A nanobody against a Geovibrionaceae response regulator receiver protein

The starting design was a nanobody (VHH) that sat with all three CDRs against a patch of helix and loop on its target, a response regulator receiver protein from Geovibrionaceae. Nothing here was measured: the structures and all effects on binding are a model's predictions.

Target sequence: MAYRILLAEDNEMEQSALKDIFTSEGYQVDSVSNGLFALDKVKDNEYHLIVTDLVMPVSDGIQFLYSLSSLDREIPVIVLTGYDNIENMLSAYQMGAIDVLYKPYDVDKLLDLCRKILENRI

Starting nanobody: QLQLVESGGGLVQAGGSMRLSCAASGFIYIPYMGWHRQAPGKQRELVAKIMGGITNYDDSVKGRFTISRDNTKNTVYLQMNSLKVEDTAVYYCAASRQLGGDSFDYWGQGTQVTVSS

In silico complex, binder last:
């Protein structure tokens, strides 16, 4: 049984590259381009990991993460970000399963983080 | 280290076609590849880039050039059609192992393309 990742990414080139990368690693990937679509997917599907760059200090992505915390499911999240202050902001929302990876990032580092997170679920 | 080797350059008459190839070695995954060119007396400029099957082109070559890649060989191609004298330049293959940036980390030695009238 393959792990299922929700990719929430609004940059078309990065989304396509990440879909290819995750698929080649054997993951099942659904992708969405905004927080509202991401929330709809989570409500209708079970995901083992969420990877997103939609989280910004003032954005729909923050609202998406906040809405996740109100669900009776804890899903690990990797936030991909260019904002150097994001970790302090995210700690204020007290989501326990959020990891941050700063842009630009190495593909190998992202994949290592994904494996570490997903291995800990068994 | 990632190594990039260009091939396929040379002399071609205006209106003609040419295909450049770039073989990348040293990594299993190279998410970001592209082509730049530098004409005599000019700055190096982006020609085309490809990431995850999505392509982007400089306006000066749109409709005439096509970038493509073979992920099984980590090879990127530039098909150049309807060549013009102003396309004369050294063409460089470029790549990055990183996502979320806009820069290339690795460069080939370049291959000369000369378009004669």
């Amino acid at each position: 049984m393959a792990y299922r990742i929700l990719l929430a990414e609004d940059n078309e080139m990065e989304q396509s590259a990440l879909k290819d990368i995750f698929t080649s690693e054997g993951y099942q990937v659904d992708s969405v381009s905004n927080g509202l679509f991401a929330l709809d997917k989570v409500k209708d599907n079970e995901y083992h990991l969420i990877v997103t760059d939609l989280v910004m200090p003032v954005s729909d992505g923050i609202q998406f993460l906040y809405s996740l915390s109100s669900l009776d499911r804890e899903i690990p999240v990797i936030v991909l970000t260019g904002y150097d202050n994001i970790e302090n902001m995210l700690s204020a929302y007290q989501m326990g399963a959020i990891d941050v990876l700063y842009k630009p990032y190495d593909v190998d580092k992202l994949l290592d983080l994904c494996r570490k997170i997903l291995e800990n679920r068994i | 280290q990632l190594q990039l080797v260009e091939s396929g350059g040379g002399l071609v008459q205006a209106g003609g076609s040419m295909r450049l190839s770039c073989a990348a070695s040293g990594f299993i995954y190279i998410p970001y590849m592209g082509w730049h060119r530098q004409a005599p007396g000019k700055q190096r400029e982006l020609v085309a880039k490809i990431m995850g099957g999505i392509t982007n082109y400089d306006d000066s070559v749109k409709g005439r050039f096509t970038i493509s890649r073979d992920n099984t060989k980590n090879t990127v191609y530039l098909q150049m059609n309807s060549l013009k004298v102003e396309d004369t330049a050294v063409y460089y293959c470029a790549a990055s192992r990183q996502l979320g940036g806009d820069s290339f980390d690795y460069w080939g030695q370049g291959t000369q393309v000369t378009v004669s009238s």

Residues are numbered sequentially along each chain, not by an antibody scheme. CDR2 lay along a target helix, with M51 against target M13, E14 and A17, I54 against target M13 and S16, and the G52 backbone hydrogen-bonded to target S16. From CDR1, P31 rested on target V107.

CDR3 followed a target loop into the next helix. Its R97 made a main-chain hydrogen bond with target V107 and a salt bridge with target D108, while Q98 lay over target P104, Y105 and D106. Binder L99 nestled among target L18, Y105 and V107, pairing its backbone with that of Y105. This design was the first baseline, the running best on which each variant was built and against which it was judged.

The variant Y29->P/Q98->D was a poorer predicted binder than the start. Binder Y29, in CDR1, had made no steady contact, whereas Q98 had covered target P104, Y105 and D106. The variant could not be placed with confidence. Proline may have distorted CDR1, or aspartate may have been repelled by target D106, but the two effects could not be separated.

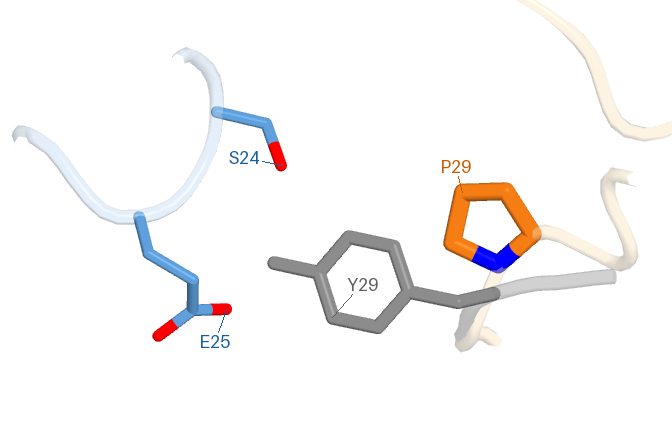
Y29->P near target S24 and E25, with the variant laid onto the earlier pose, the old side chain in gray, the new one in orange and target residues in blue. Dashes in these pictures mark polar contacts in a single prediction; some don't hold up in repeat predictions, and the text doesn't count them.

Y29->N alone was favored by the calculation. Where tyrosine had found no lasting partner, asparagine formed a hydrogen bond to target E25. Its amide is a good donor for a carboxylate, and the shorter side chain probably put that donor at a suitable distance. This variant became the baseline.

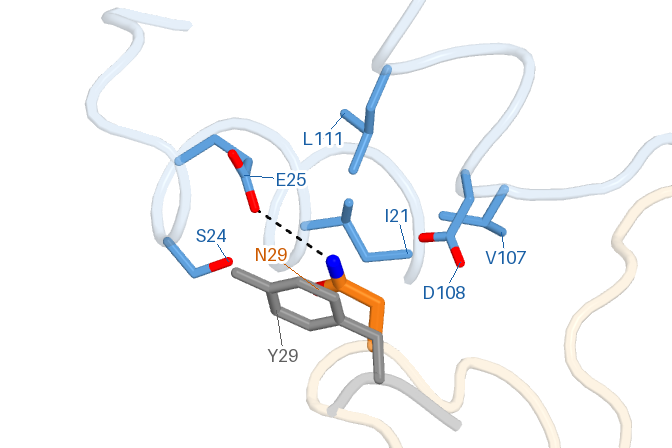
Y29->N beside target I21, S24, E25 and L111.

I54->L/L99->Y was predicted to be severely damaging. In the baseline, binder I54 touched target E12, M13 and S16, and L99 occupied a largely hydrophobic patch formed by target A17, L18, Y105 and V107. No reliable pose emerged for the variant. A larger ring with a polar hydroxyl may not have fitted the leucine's site, although that substitution was not tested alone.

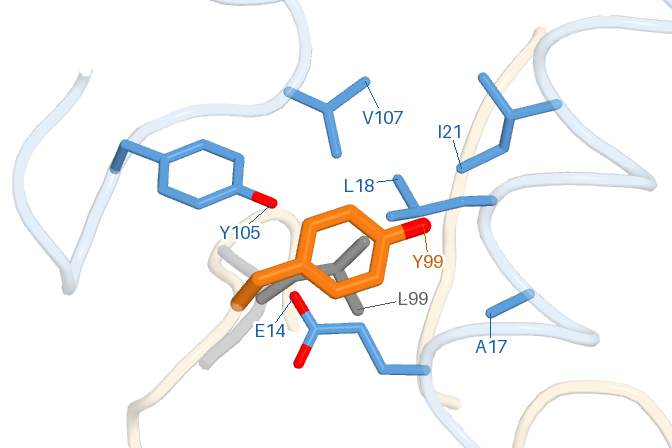
L99->Y among target A17, L18, I21, Y105 and V107.

The calculation strongly disfavored P31->L/I54->R. Binder P31 had leaned on target V107, and I54 on the helix around target M13. Losing proline could have loosened CDR1, and arginine put a long, charged chain where a compact hydrophobe had been. With the variant's placement uncertain, both remained conjectures.

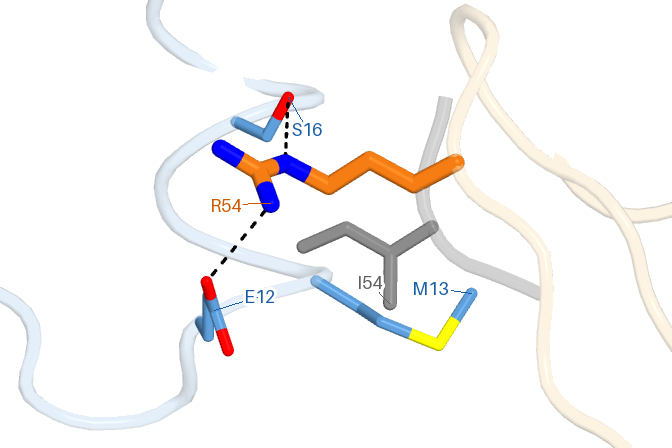
I54->R next to target E12, M13 and S16.

N29->L/R97->Y/G100->E/G101->Y gave a much poorer predicted binder. Leucine could not reproduce the hydrogen bond to target E25, nor tyrosine the salt bridges that R97 made in the baseline with target D106 and D108. The CDR3 glycines had only grazed the target, G100 at E14, K103 and P104, and G101 at P104. The model found no convincing arrangement, and too much had changed to blame any one substitution.

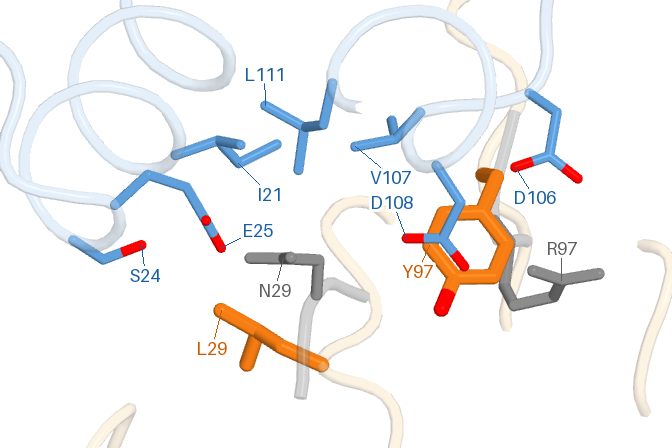
R97->Y and N29->L laid onto the earlier pose, near target E25, D106, V107 and D108.

N29->S was predicted to be harmful. The hydrogen bond to target E25 disappeared, and serine merely brushed target I21 and V107. Serine can donate a hydrogen bond too, but it is shorter than asparagine, which suggested that this position needed reach as well as polarity. The baseline kept N29.

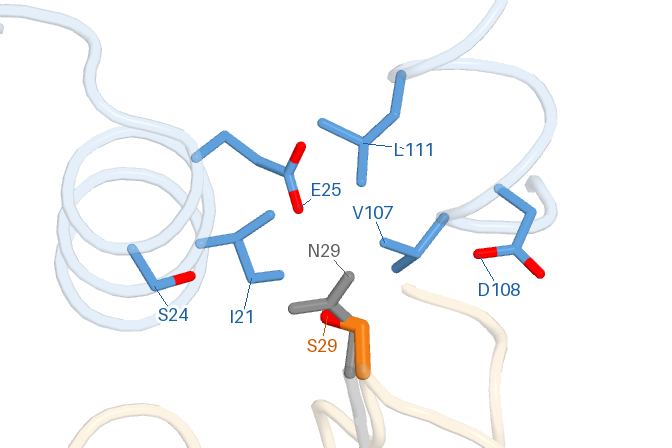
N29->S with target I21, E25 and V107.

Q98->F was predicted to be harmless, leaving the design about level with the baseline. Glutamine had lain against target P104 and Y105, and phenylalanine did the same while also reaching target D106. That an amide and an aromatic ring served about equally suggested a fairly permissive position. The substitution was not carried forward.

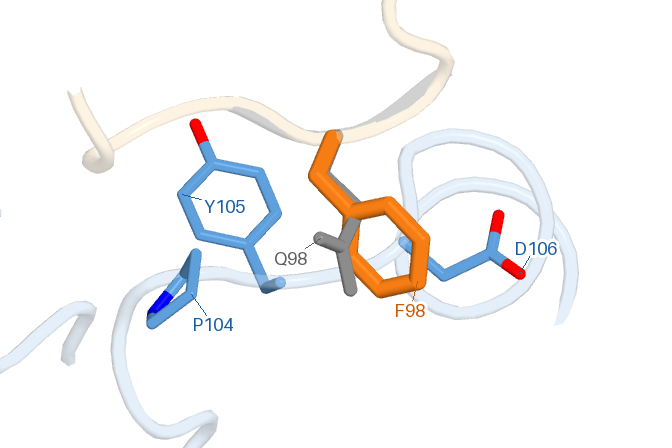
Q98->F over target P104, Y105 and D106.

N29->V/R97->Y was heavily disfavored by the calculation. Valine had no side-chain donor for target E25, and tyrosine had no positive charge for target D106 and D108. The variant had no dependable pose. Both substitutions removed a partner of the target's acidic residues, a plausible cause, though their shares were unknown.

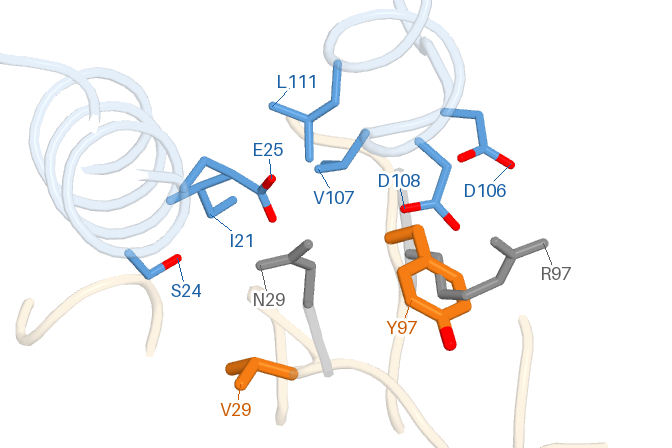
N29->V and R97->Y superposed on the earlier pose, with target E25, D106 and D108.

With M51->L/G101->Q, the design became a poorer predicted binder. Leucine kept methionine's contacts with target M13 and A17 but lost the one with E14. Glutamine settled against target P104, which glycine had only skimmed, and the backbone of binder G100 gained a hydrogen bond to target E14. The contacts showed gains as well as a loss and did not readily explain the result.

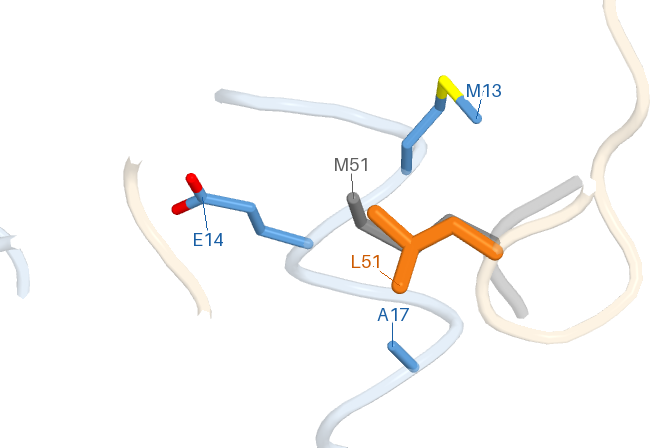
M51->L against target M13, E14 and A17.

L99->F/G100->N was predicted to be very harmful. Binder L99 had combined hydrophobic packing around target L18 with a main-chain hydrogen bond to target Y105, while G100 had made only glancing contact. The model could not settle on a position for the variant. Phenylalanine preserved the hydrophobicity but may have had the wrong shape, or CDR3 may have needed glycine's backbone freedom at the next residue.

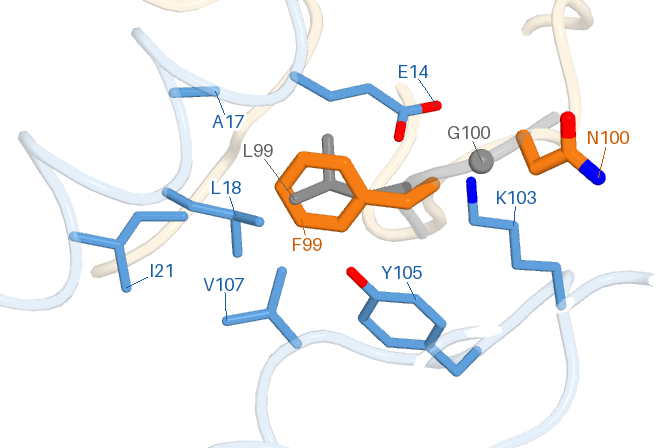
L99->F and G100->N near target E14, L18, K103, Y105 and V107.

F27->P/G52->P/I54->P/R97->L produced a far poorer predicted binder. In CDR1, F27 had scarcely reached target D108, but in CDR2, G52 had hydrogen-bonded to target S16 and I54 had packed alongside it. Proline restricts the backbone and lacks an amide hydrogen, so these loops may have changed shape. Leucine also removed the charge that had paired with target D106 and D108. There was no trustworthy pose to distinguish these explanations.

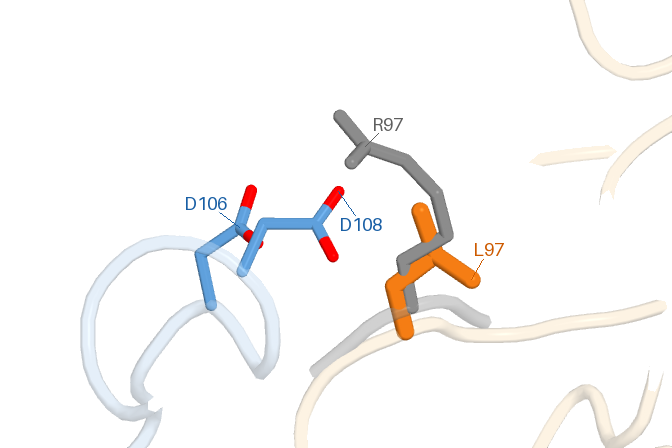
R97->L laid onto the earlier pose, beside target D106 and D108.

N29->I/G101->D was predicted to be highly damaging. Isoleucine gave up the donor that had engaged target E25, and aspartate replaced a glycine lying lightly against target P104. How the variant would sit was unclear. The lost hydrogen bond may have contributed, as may the added negative charge facing an already acidic site.

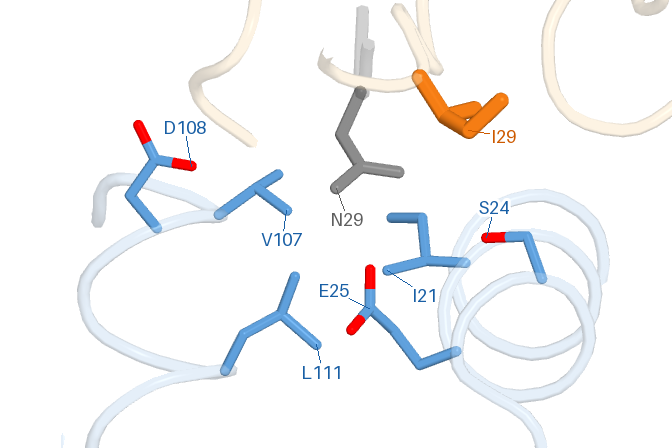
N29->I near target I21, E25 and L111.

N29->S/G100->L was strongly disfavored by the calculation, and its pose was unresolved. Serine alone had already lost the bond to target E25, but with a smaller penalty. The further decline therefore pointed to G100->L, at least in this background. A leucine may have crowded the space by target E14, K103 and P104, or strained the CDR3 turn.

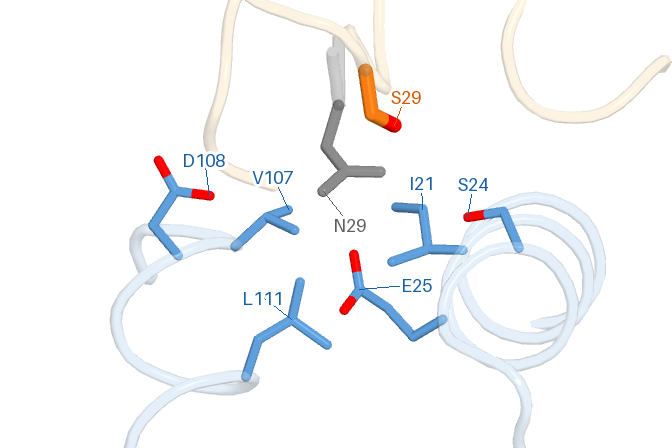
N29->S overlaid on the earlier pose, with target I21, E25 and V107.

The single substitution R97->H made a much poorer predicted binder. Arginine had bridged to target D106 and D108 while its backbone bonded to target V107, and changing this one residue left the model unable to place the nanobody reliably. Histidine is shorter and mostly uncharged at neutral pH, so the acidic pair probably required arginine's reach and charge. The earlier variants with tyrosine or leucine here were consistent with that reading.

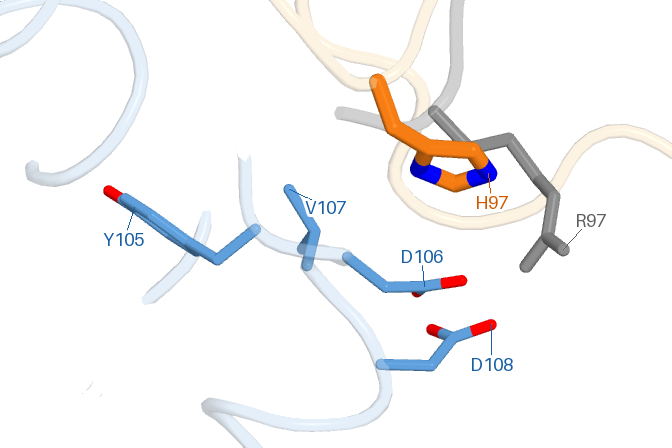
R97->H laid onto the earlier pose, alongside target Y105, D106, V107 and D108.

F27->T/G100->T was predicted to be seriously harmful. Both original residues had been marginal at the interface, F27 near target D108 and G100 near target E14, K103 and P104, so lost contacts explained little, and the variant gave no clear pose. An effect on loop shape was possible: phenylalanine at this CDR1 position often supports the loop from within, and branched threonine cannot adopt many of glycine's conformations.

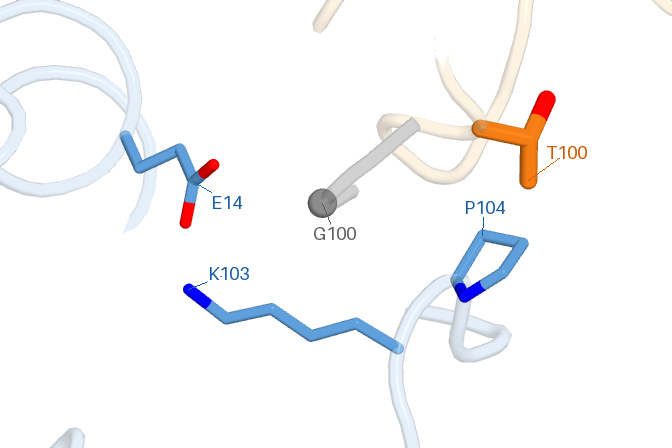
G100->T superposed on the earlier pose, near target E14, K103 and P104.

N29->H/I54->L was predicted to be advantageous. Histidine retained the hydrogen bond to target E25 and also laid its ring against target I21, E25 and L111. Leucine touched target E12, M13 and S16, just as isoleucine had. The new packing made histidine the likelier source of the gain, but the variant did not isolate it. Both substitutions entered the baseline.

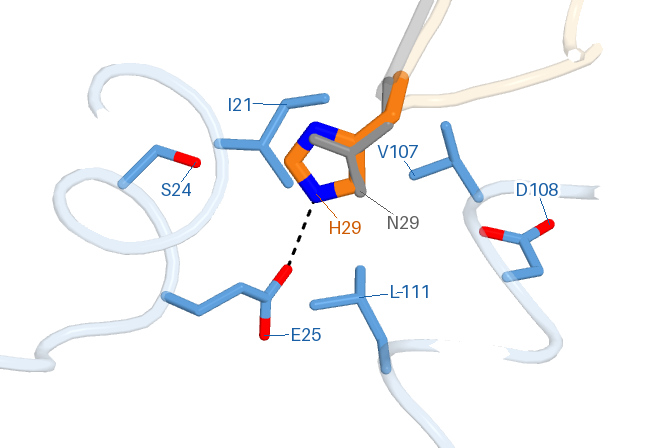
N29->H among target I21, E25 and L111.

Y32->I/M51->V/L54->I/Q98->R yielded a far better predicted binder. In CDR1, neither Y32 nor I32 made steady contact with the target. Valine kept only target M13 of methionine's partners, giving up E14 and A17, while binder K49 newly came against M13. The restored I54 still met target E12, M13 and S16, and R98 lay on target P104 and Y105 as glutamine had.

These modest contact changes did not account for so large a gain. The smaller side chains at binder positions 32 and 51 may have let the loops seat better, and arginine may have complemented the site's negative charge, although it formed no salt bridge. None could be credited alone, and all four were carried into the baseline.

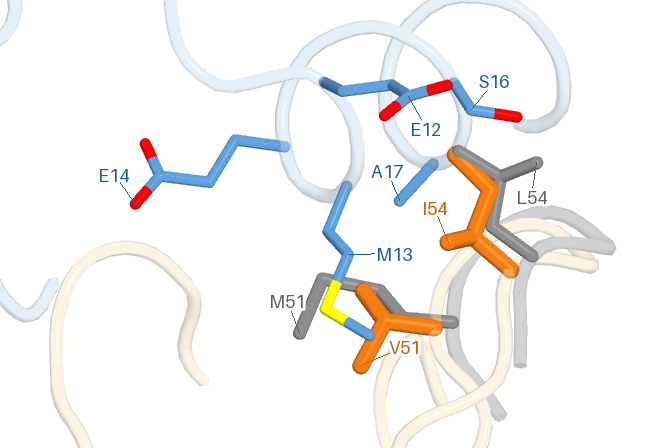
L54->I and M51->V along target E12, M13, E14, S16 and A17.

V51->W was sharply disfavored by the calculation. Despite its size, tryptophan packed only against target M13, as valine had, and binder K49 lost its contact with that residue. The indole probably took up room that CDR2 needed to sit closely on the helix. Valine was retained.

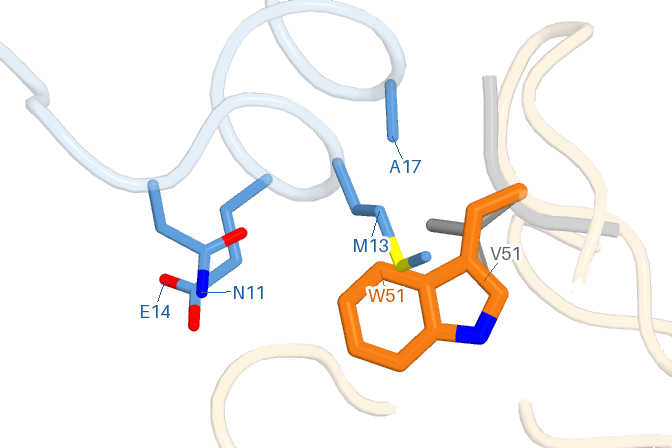
V51->W beside target N11, M13, E14 and A17.

The best design overall therefore differed from the start by Y29->H/Y32->I/M51->V/Q98->R, with position 54 back at isoleucine. It was a far better predicted binder than the starting nanobody, and its interface was modelled with confidence.

Final nanobody: QLQLVESGGGLVQAGGSMRLSCAASGFIHIPIMGWHRQAPGKQRELVAKIVGGITNYDDSVKGRFTISRDNTKNTVYLQMNSLKVEDTAVYYCAASRRLGGDSFDYWGQGTQVTVSS

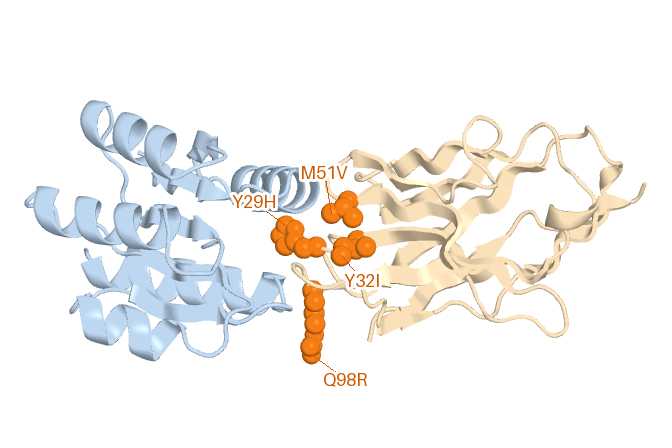
The whole final complex, with the target in pale blue, the binder in pale orange and the side chains that differ from the start as orange spheres.

Against this target, the predictions favored a CDR3 whose backbone paired with target Y105 and V107, with arginine at binder position 97 to span target D106 and D108 and leucine at 99 to fill the patch around target L18. Binder position 98 was more accommodating, accepting glutamine, phenylalanine or, in the best design, arginine. At binder position 29 they favored a donor able to meet target E25, either asparagine or histidine, the latter also packing on target I21 and L111, with binder P31 resting nearby on target V107. The preferred CDR2 was compact, with V51, I54 and K49 gathered around target M13 and the G52 backbone bonded to target S16.

The clearest things to avoid in the binder, each predicted to be harmful on its own, were histidine at 97, tryptophan at 51 and serine at 29. Aromatic rings at 99, aliphatic side chains at 29, replacements for G100, and new prolines or acidic residues in the loops appeared only in disfavored combinations, so the predictions argued against them less directly.